# Side-chain recognition between a minibinder and an SseB family protein

Target, an SseB family protein from Microbacteriaceae (possibly a single domain): MTDQPADSAQPATREPSADTLAELHRLNDVCRAEPGNIDAQIALWQAVARLKMWVCINRGTAEAPRPYMISGERGPILCIFSNGEQATETAHSSGLVPATEPVPLFAVPLPEALDWAMSFGEYGVVGVTIDYPRIGAWSPLPNLAQLK

Starting minibinder, 65 residues: GKLYIPPFYGAESEEEIEKQLKERLRYAKRKGYNLKNFVFYPPGEKIYKKFSKLFEELKKEVLNE

The target site includes helical residues between Asn28 and Trp45, a strand from Gly136 to Pro140, the helical residues just beyond it, and loops bearing Pro35, Gly36, Glu73 and Arg74. The starting binder has no reliably modelled placement.

All structures and outcomes here are computed by structure prediction, not measured in an assay. Each candidate makes one substitution in the parent sequence, the best design up to that point.

## 1. P6V

On the matter of P6V, predicted binding suffers. The binder's loop exchanges a rigid proline for valine, but neither version docks convincingly, so contacts cannot explain the decline. Pro6 stays.

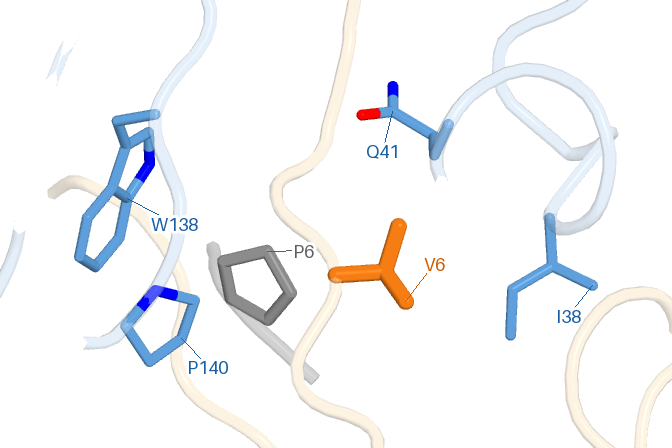
P6V near target Ile38, Gln41, Trp138 and Pro140, with the old side chain gray, the new one orange and target residues blue. In every panel, a dashed line is a polar contact in that particular model; a bond that most other predictions lack is treated as absent in the text.

## 2. R24I

For R24I, the predicted outcome is a gain of affinity. The binder now settles into a defined position, with Ile24 of its first helix against target Gly36 and Ile38. A compact hydrocarbon probably suits this nonpolar patch better than a long, charged arginine. R24I enters the parent sequence.

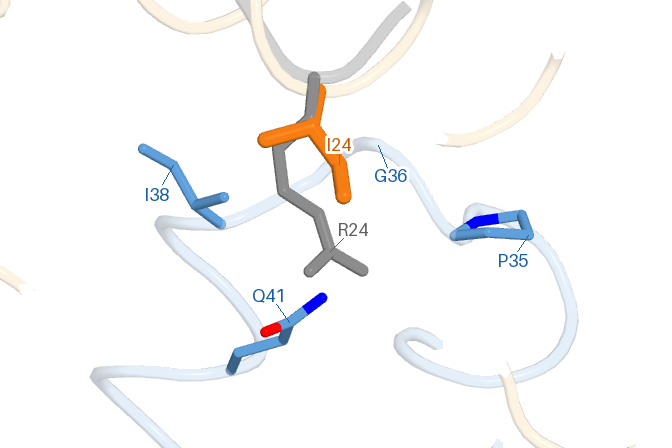
R24I near target Pro35, Gly36, Ile38 and Gln41.

## 3. Y27W

With the parent sequence as baseline, Y27W lowers predicted affinity. Binder Tyr27, in the first helix, lies along target Gly36 through Asp39 and hydrogen-bonds to Asn37 and Asp39. Tryptophan only rests against Gly36 and Asn37, suggesting that a larger ring cannot replace the phenol's fit and hydrogen bonding. Tyr27 stays.

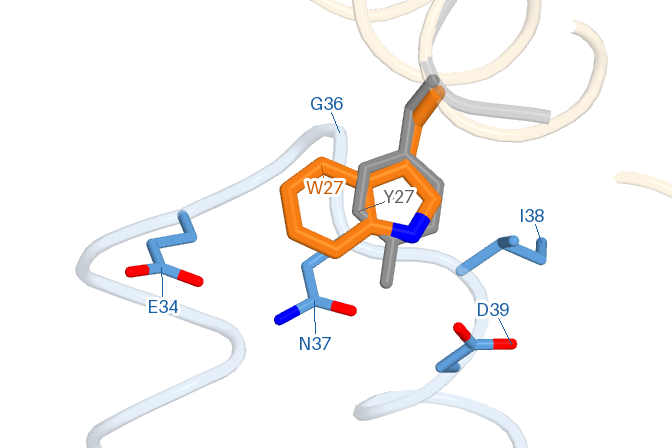
Y27W near target Gly36, Asn37, Ile38 and Asp39.

## 4. K31G

With K31G, modelled binding worsens. Binder Lys31 only grazes target Asp39, and glycine makes no lasting contact. Binder Tyr27 also loses its hydrogen bond to Asp39, so glycine may loosen the helix they share, besides removing a positive charge near the carboxylate. Lys31 stays.

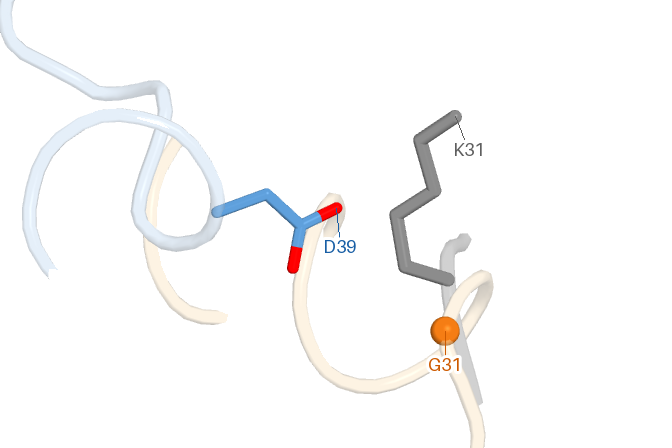
K31G near target Asp39.

## 5. I24Q

Predicted affinity after I24Q stands below that of the parent sequence. Glutamine still meets target Gly36 and Ile38 and adds a hydrogen bond to the Pro35 backbone. That bond apparently does not repay the cost of placing a flexible amide on a nonpolar patch. Ile24 stays.

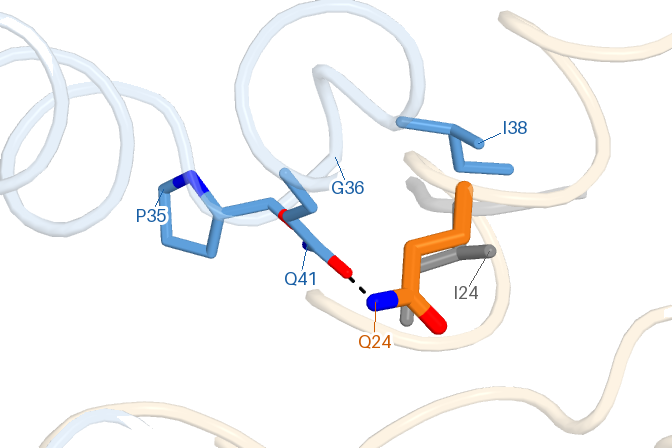
I24Q near target Pro35, Gly36, Ile38 and Gln41.

## 6. P6V

P6V, now on a parent sequence carrying Ile24, is expected to make the binder more potent. Valine sits against target Trp138 and Pro140, as proline does. Nearby, binder Phe8 gains contact with target Gln41 and Ala137, and binder Tyr9 hydrogen-bonds to target Asn28. Removing proline's backbone constraint may let the loop seat better, a benefit that seems to require an already docked binder. P6V is carried forward.

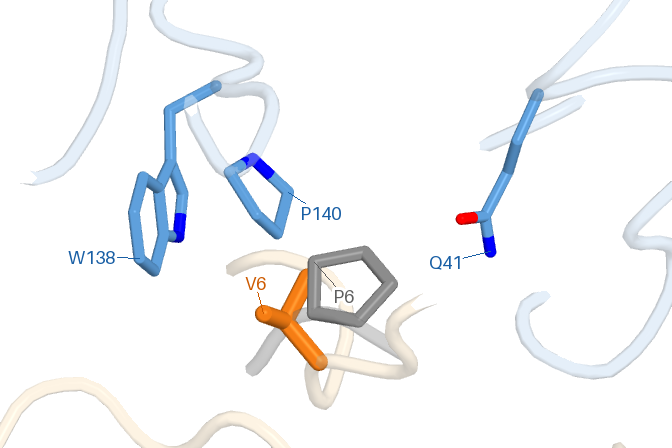
P6V near target Gln41, Trp138 and Pro140.

## 7. Y9D

As for Y9D, predicted binding is essentially unaffected. The binder's loop residue Tyr9 touches target Arg32, Gly136 and Ala137 and hydrogen-bonds to Asn28 and the Ile135 backbone, whereas aspartate holds no steady contact. Binder Tyr41 newly meets target Pro142, but the contacts do not readily explain this tolerance. Tyr9 stays.

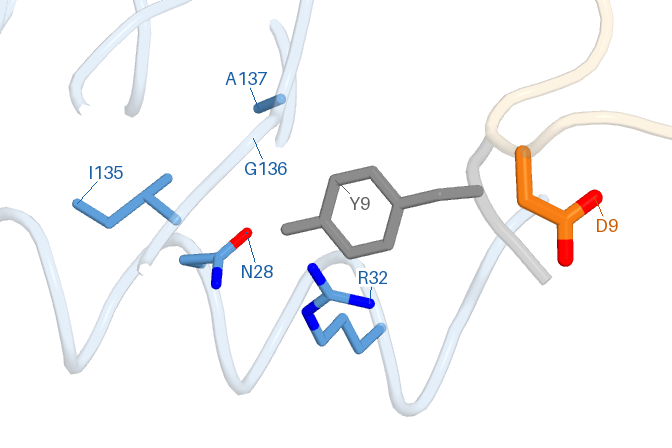
Y9D near target Asn28, Arg32, Ile135, Gly136 and Ala137.

## 8. L3S

For L3S, the predicted outcome is a large loss of affinity. Leu3, in the binder's first strand, merely brushes target Ile38, Ile42, Asn143 and Gln146, yet with serine the binder has no dependable placement. Leucine's hydrophobic bulk may instead support the binder's own fold. Leu3 stays.

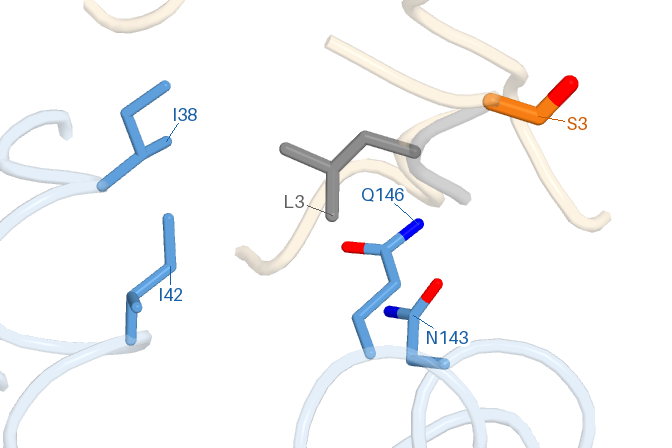
L3S, overlaid on the parent's pose, near target Ile38, Ile42, Asn143 and Gln146.

## 9. I24Y

Against the parent baseline, I24Y sharply lowers predicted affinity. Isoleucine's contacts with target Gly36 and Ile38 give way to an uncertain docking arrangement. The aromatic ring is plausibly too large for a position so close to the target backbone. Ile24 stays.

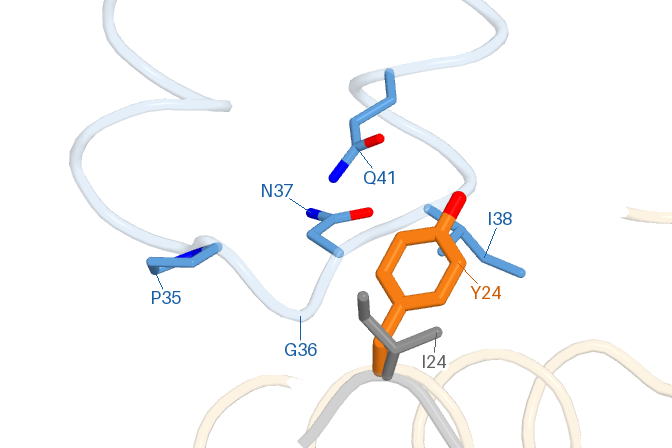
I24Y, overlaid on the parent's pose, near target Pro35, Gly36, Asn37 and Ile38.

## 10. E23M

With E23M, modelled binding improves greatly. Glu23, in the binder's first helix, scarcely reaches target Pro35 and Gly36, while methionine packs against Pro35, whose hydrocarbon ring offers a carboxylate little.

Farther away, binder Pro7 gains a backbone hydrogen bond to target Trp138, and binder Phe8 leaves target Arg32 and reaches Leu44 and Trp45. The improvement probably reflects this reseated loop as well as the local contact. E23M joins the parent sequence.

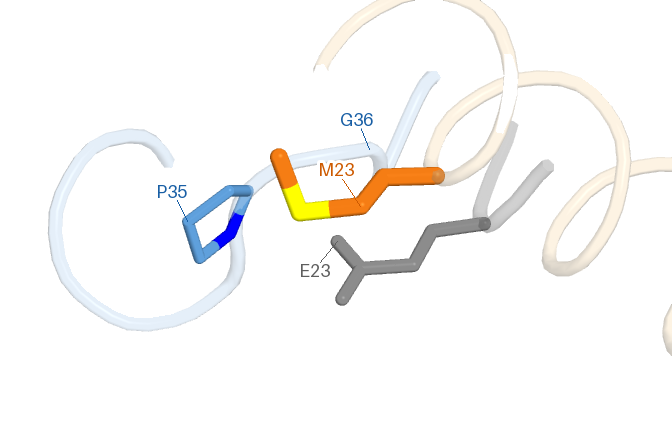
E23M near target Pro35 and Gly36.

## 11. I24L

Predicted affinity after I24L stands far below that of the parent sequence. Leucine touches the same target residues, Gly36 and Ile38, but binder Pro7 loses its bond to target Trp138, and binder Phe8 withdraws from Leu44 and Trp45. Since the side chains are isomers, branching geometry probably matters here, perhaps by setting how the whole binder sits. Ile24 stays.

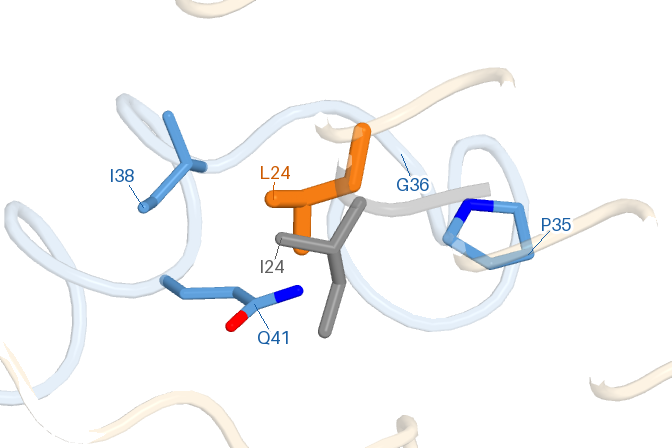
I24L near target Pro35, Gly36, Ile38 and Gln41.

## 12. Y33W

Y33W is expected to leave the binder about equally potent. In the loop after the binder's first helix, both rings cover target Ile38 and Asp39 and hydrogen-bond to Asp39. Tryptophan also reaches Ile42, without evident benefit. Either aromatic hydrogen-bond donor seems adequate, and Tyr33 stays.

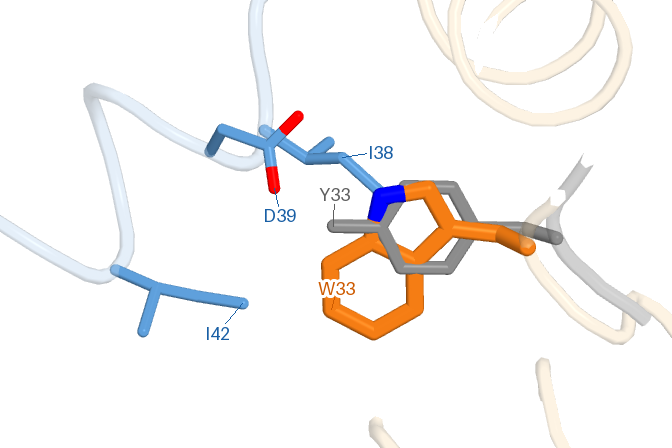
Y33W near target Ile38, Asp39 and Ile42.

## 13. Y9D

On the matter of Y9D, now with Met23 present, predicted binding suffers severely. Binder Tyr9 here hydrogen-bonds to target Asn28, including its backbone, and lies against Cys31, Arg32, Gly136 and Ala137. Aspartate trades all this for a salt bridge to Arg32, while binder Pro7 and Phe8 lose their hold on target Trp138, Leu44 and Trp45. The earlier parent lacked that hold, which may explain why it tolerates the same substitution. Tyr9 stays.

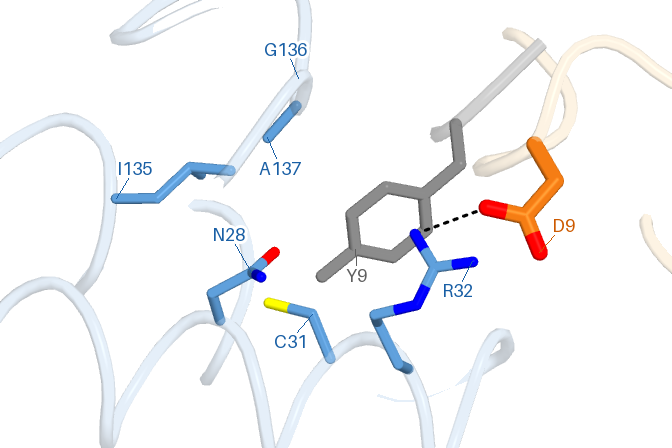
Y9D near target Asn28, Cys31, Arg32, Gly136 and Ala137.

## 14. Y48Q

For Y48Q, the predicted outcome is little change in affinity. Tyr48, in the binder's second helix, rests on target Arg74 and hydrogen-bonds to the backbone of Glu73 and Arg74. Glutamine keeps only the packing, so those bonds appear to contribute little, perhaps because water can replace them. Tyr48 stays.

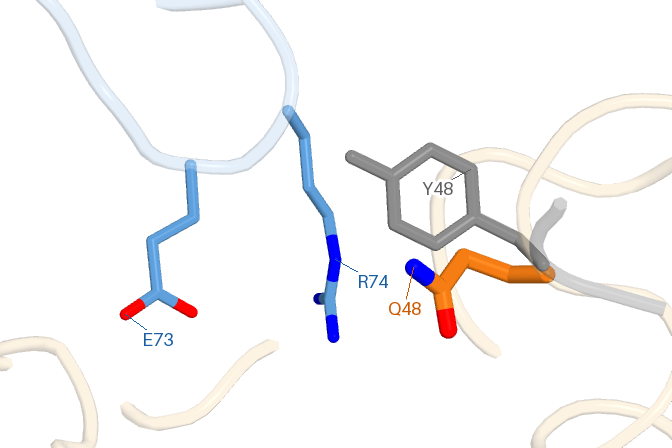
Y48Q near target Glu73 and Arg74.

## 15. Y27S

Relative to the parent sequence, Y27S greatly lowers predicted affinity, and the binder no longer docks in a definite way. Serine has a hydroxyl, but presumably lacks both the reach to bond with target Asn37 and Asp39 and the surface to cover Gly36 and Ile38. Tyr27 stays.

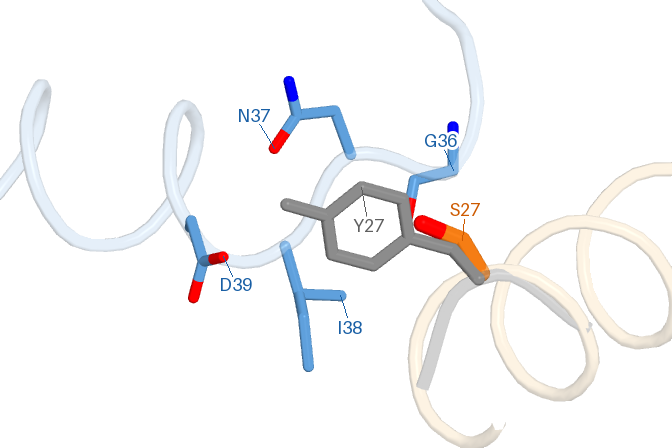
Y27S, overlaid on the parent's pose, near target Gly36, Asn37, Ile38 and Asp39.

## 16. Y4Q

With Y4Q, modelled binding worsens markedly. Glutamine in the binder's first strand preserves tyrosine's contacts with target Pro140 and Pro142 and its backbone hydrogen bond to Asn143. Downstream, however, binder Phe8 loses target Leu44 and Trp45, and binder Tyr9 its bond to the Asn28 backbone. An aromatic ring against the prolines may brace the strand and following loop. Tyr4 stays.

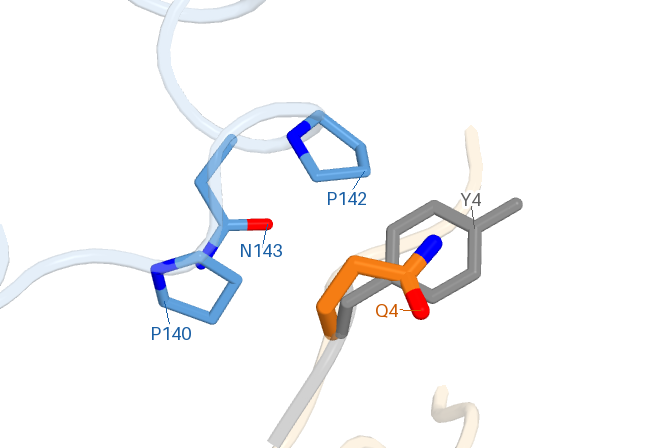
Y4Q near target Pro140, Pro142 and Asn143.

## 17. F8Y

Predicted affinity after F8Y stands below that of the parent sequence. Binder Phe8 nestles among target Cys31, Gln41, Leu44, Trp45 and Ala137, with a backbone hydrogen bond to Trp138. Tyrosine gains Arg32 and a hydrogen bond to Asn28, but loses Leu44, Trp45 and the Trp138 bond. Its hydroxyl probably keeps the ring out of the pocket's nonpolar depth. Phe8 stays.

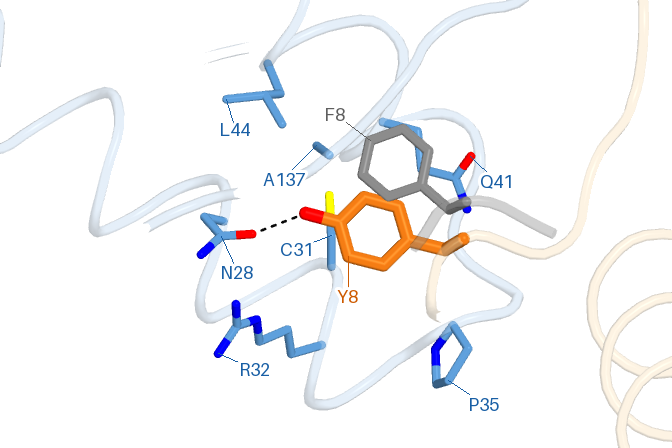
F8Y near target Asn28, Cys31, Arg32, Gln41, Leu44 and Ala137.

## The final design

The best design is candidate 10, carrying P6V+E23M+R24I: GKLYIVPFYGAESEEEIEKQLKMILRYAKRKGYNLKNFVFYPPGEKIYKKFSKLFEELKKEVLNE

It has a confidently modelled interface and is predicted to bind far better than the starting sequence.

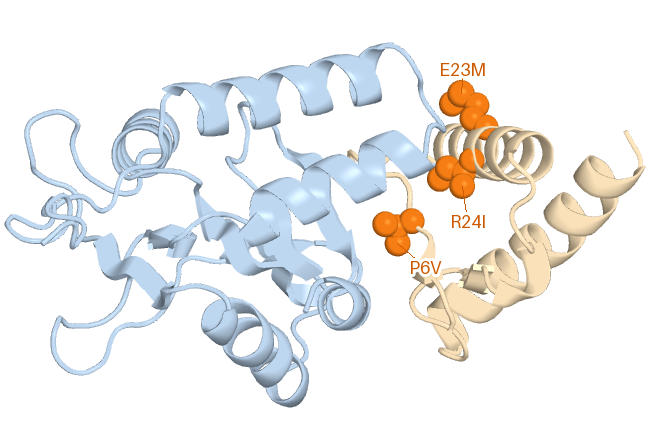
The final complex, with the target pale blue, the binder pale orange and the side chains that differ from the start as orange spheres.

## What this target wants from a binder

The predictions favor two cooperating surfaces. One is the binder's opening strand and loop: an aromatic Tyr4 against target Pro140 and Pro142, Val6 rather than proline beside target Trp138 once the binder is docked, a nonpolar Phe8 reaching target Leu44 and Trp45, and Tyr9 bonding to target Asn28. Backbone hydrogen bonds to target Trp138, Asn143 and Gln146 accompany this packing.

The other is the binder's first helix, laid over target Pro35 through Asp39. It does best with a nonpolar Met23, the compact, β-branched Ile24, and Tyr27, which supplies both a ring and a far-reaching hydroxyl. Binder position 33 accepts tyrosine or tryptophan, and position 48 tyrosine or glutamine.

The predictions disfavor serine at binder position 3 and glycine at 31, although the original residues make little contact, and every tested alternative to Ile24 or Tyr27, even leucine at 24. Above all, they argue against trading well-fitted nonpolar packing for an extra hydrogen bond or salt bridge, especially when the trade draws binder Phe8 out of its pocket.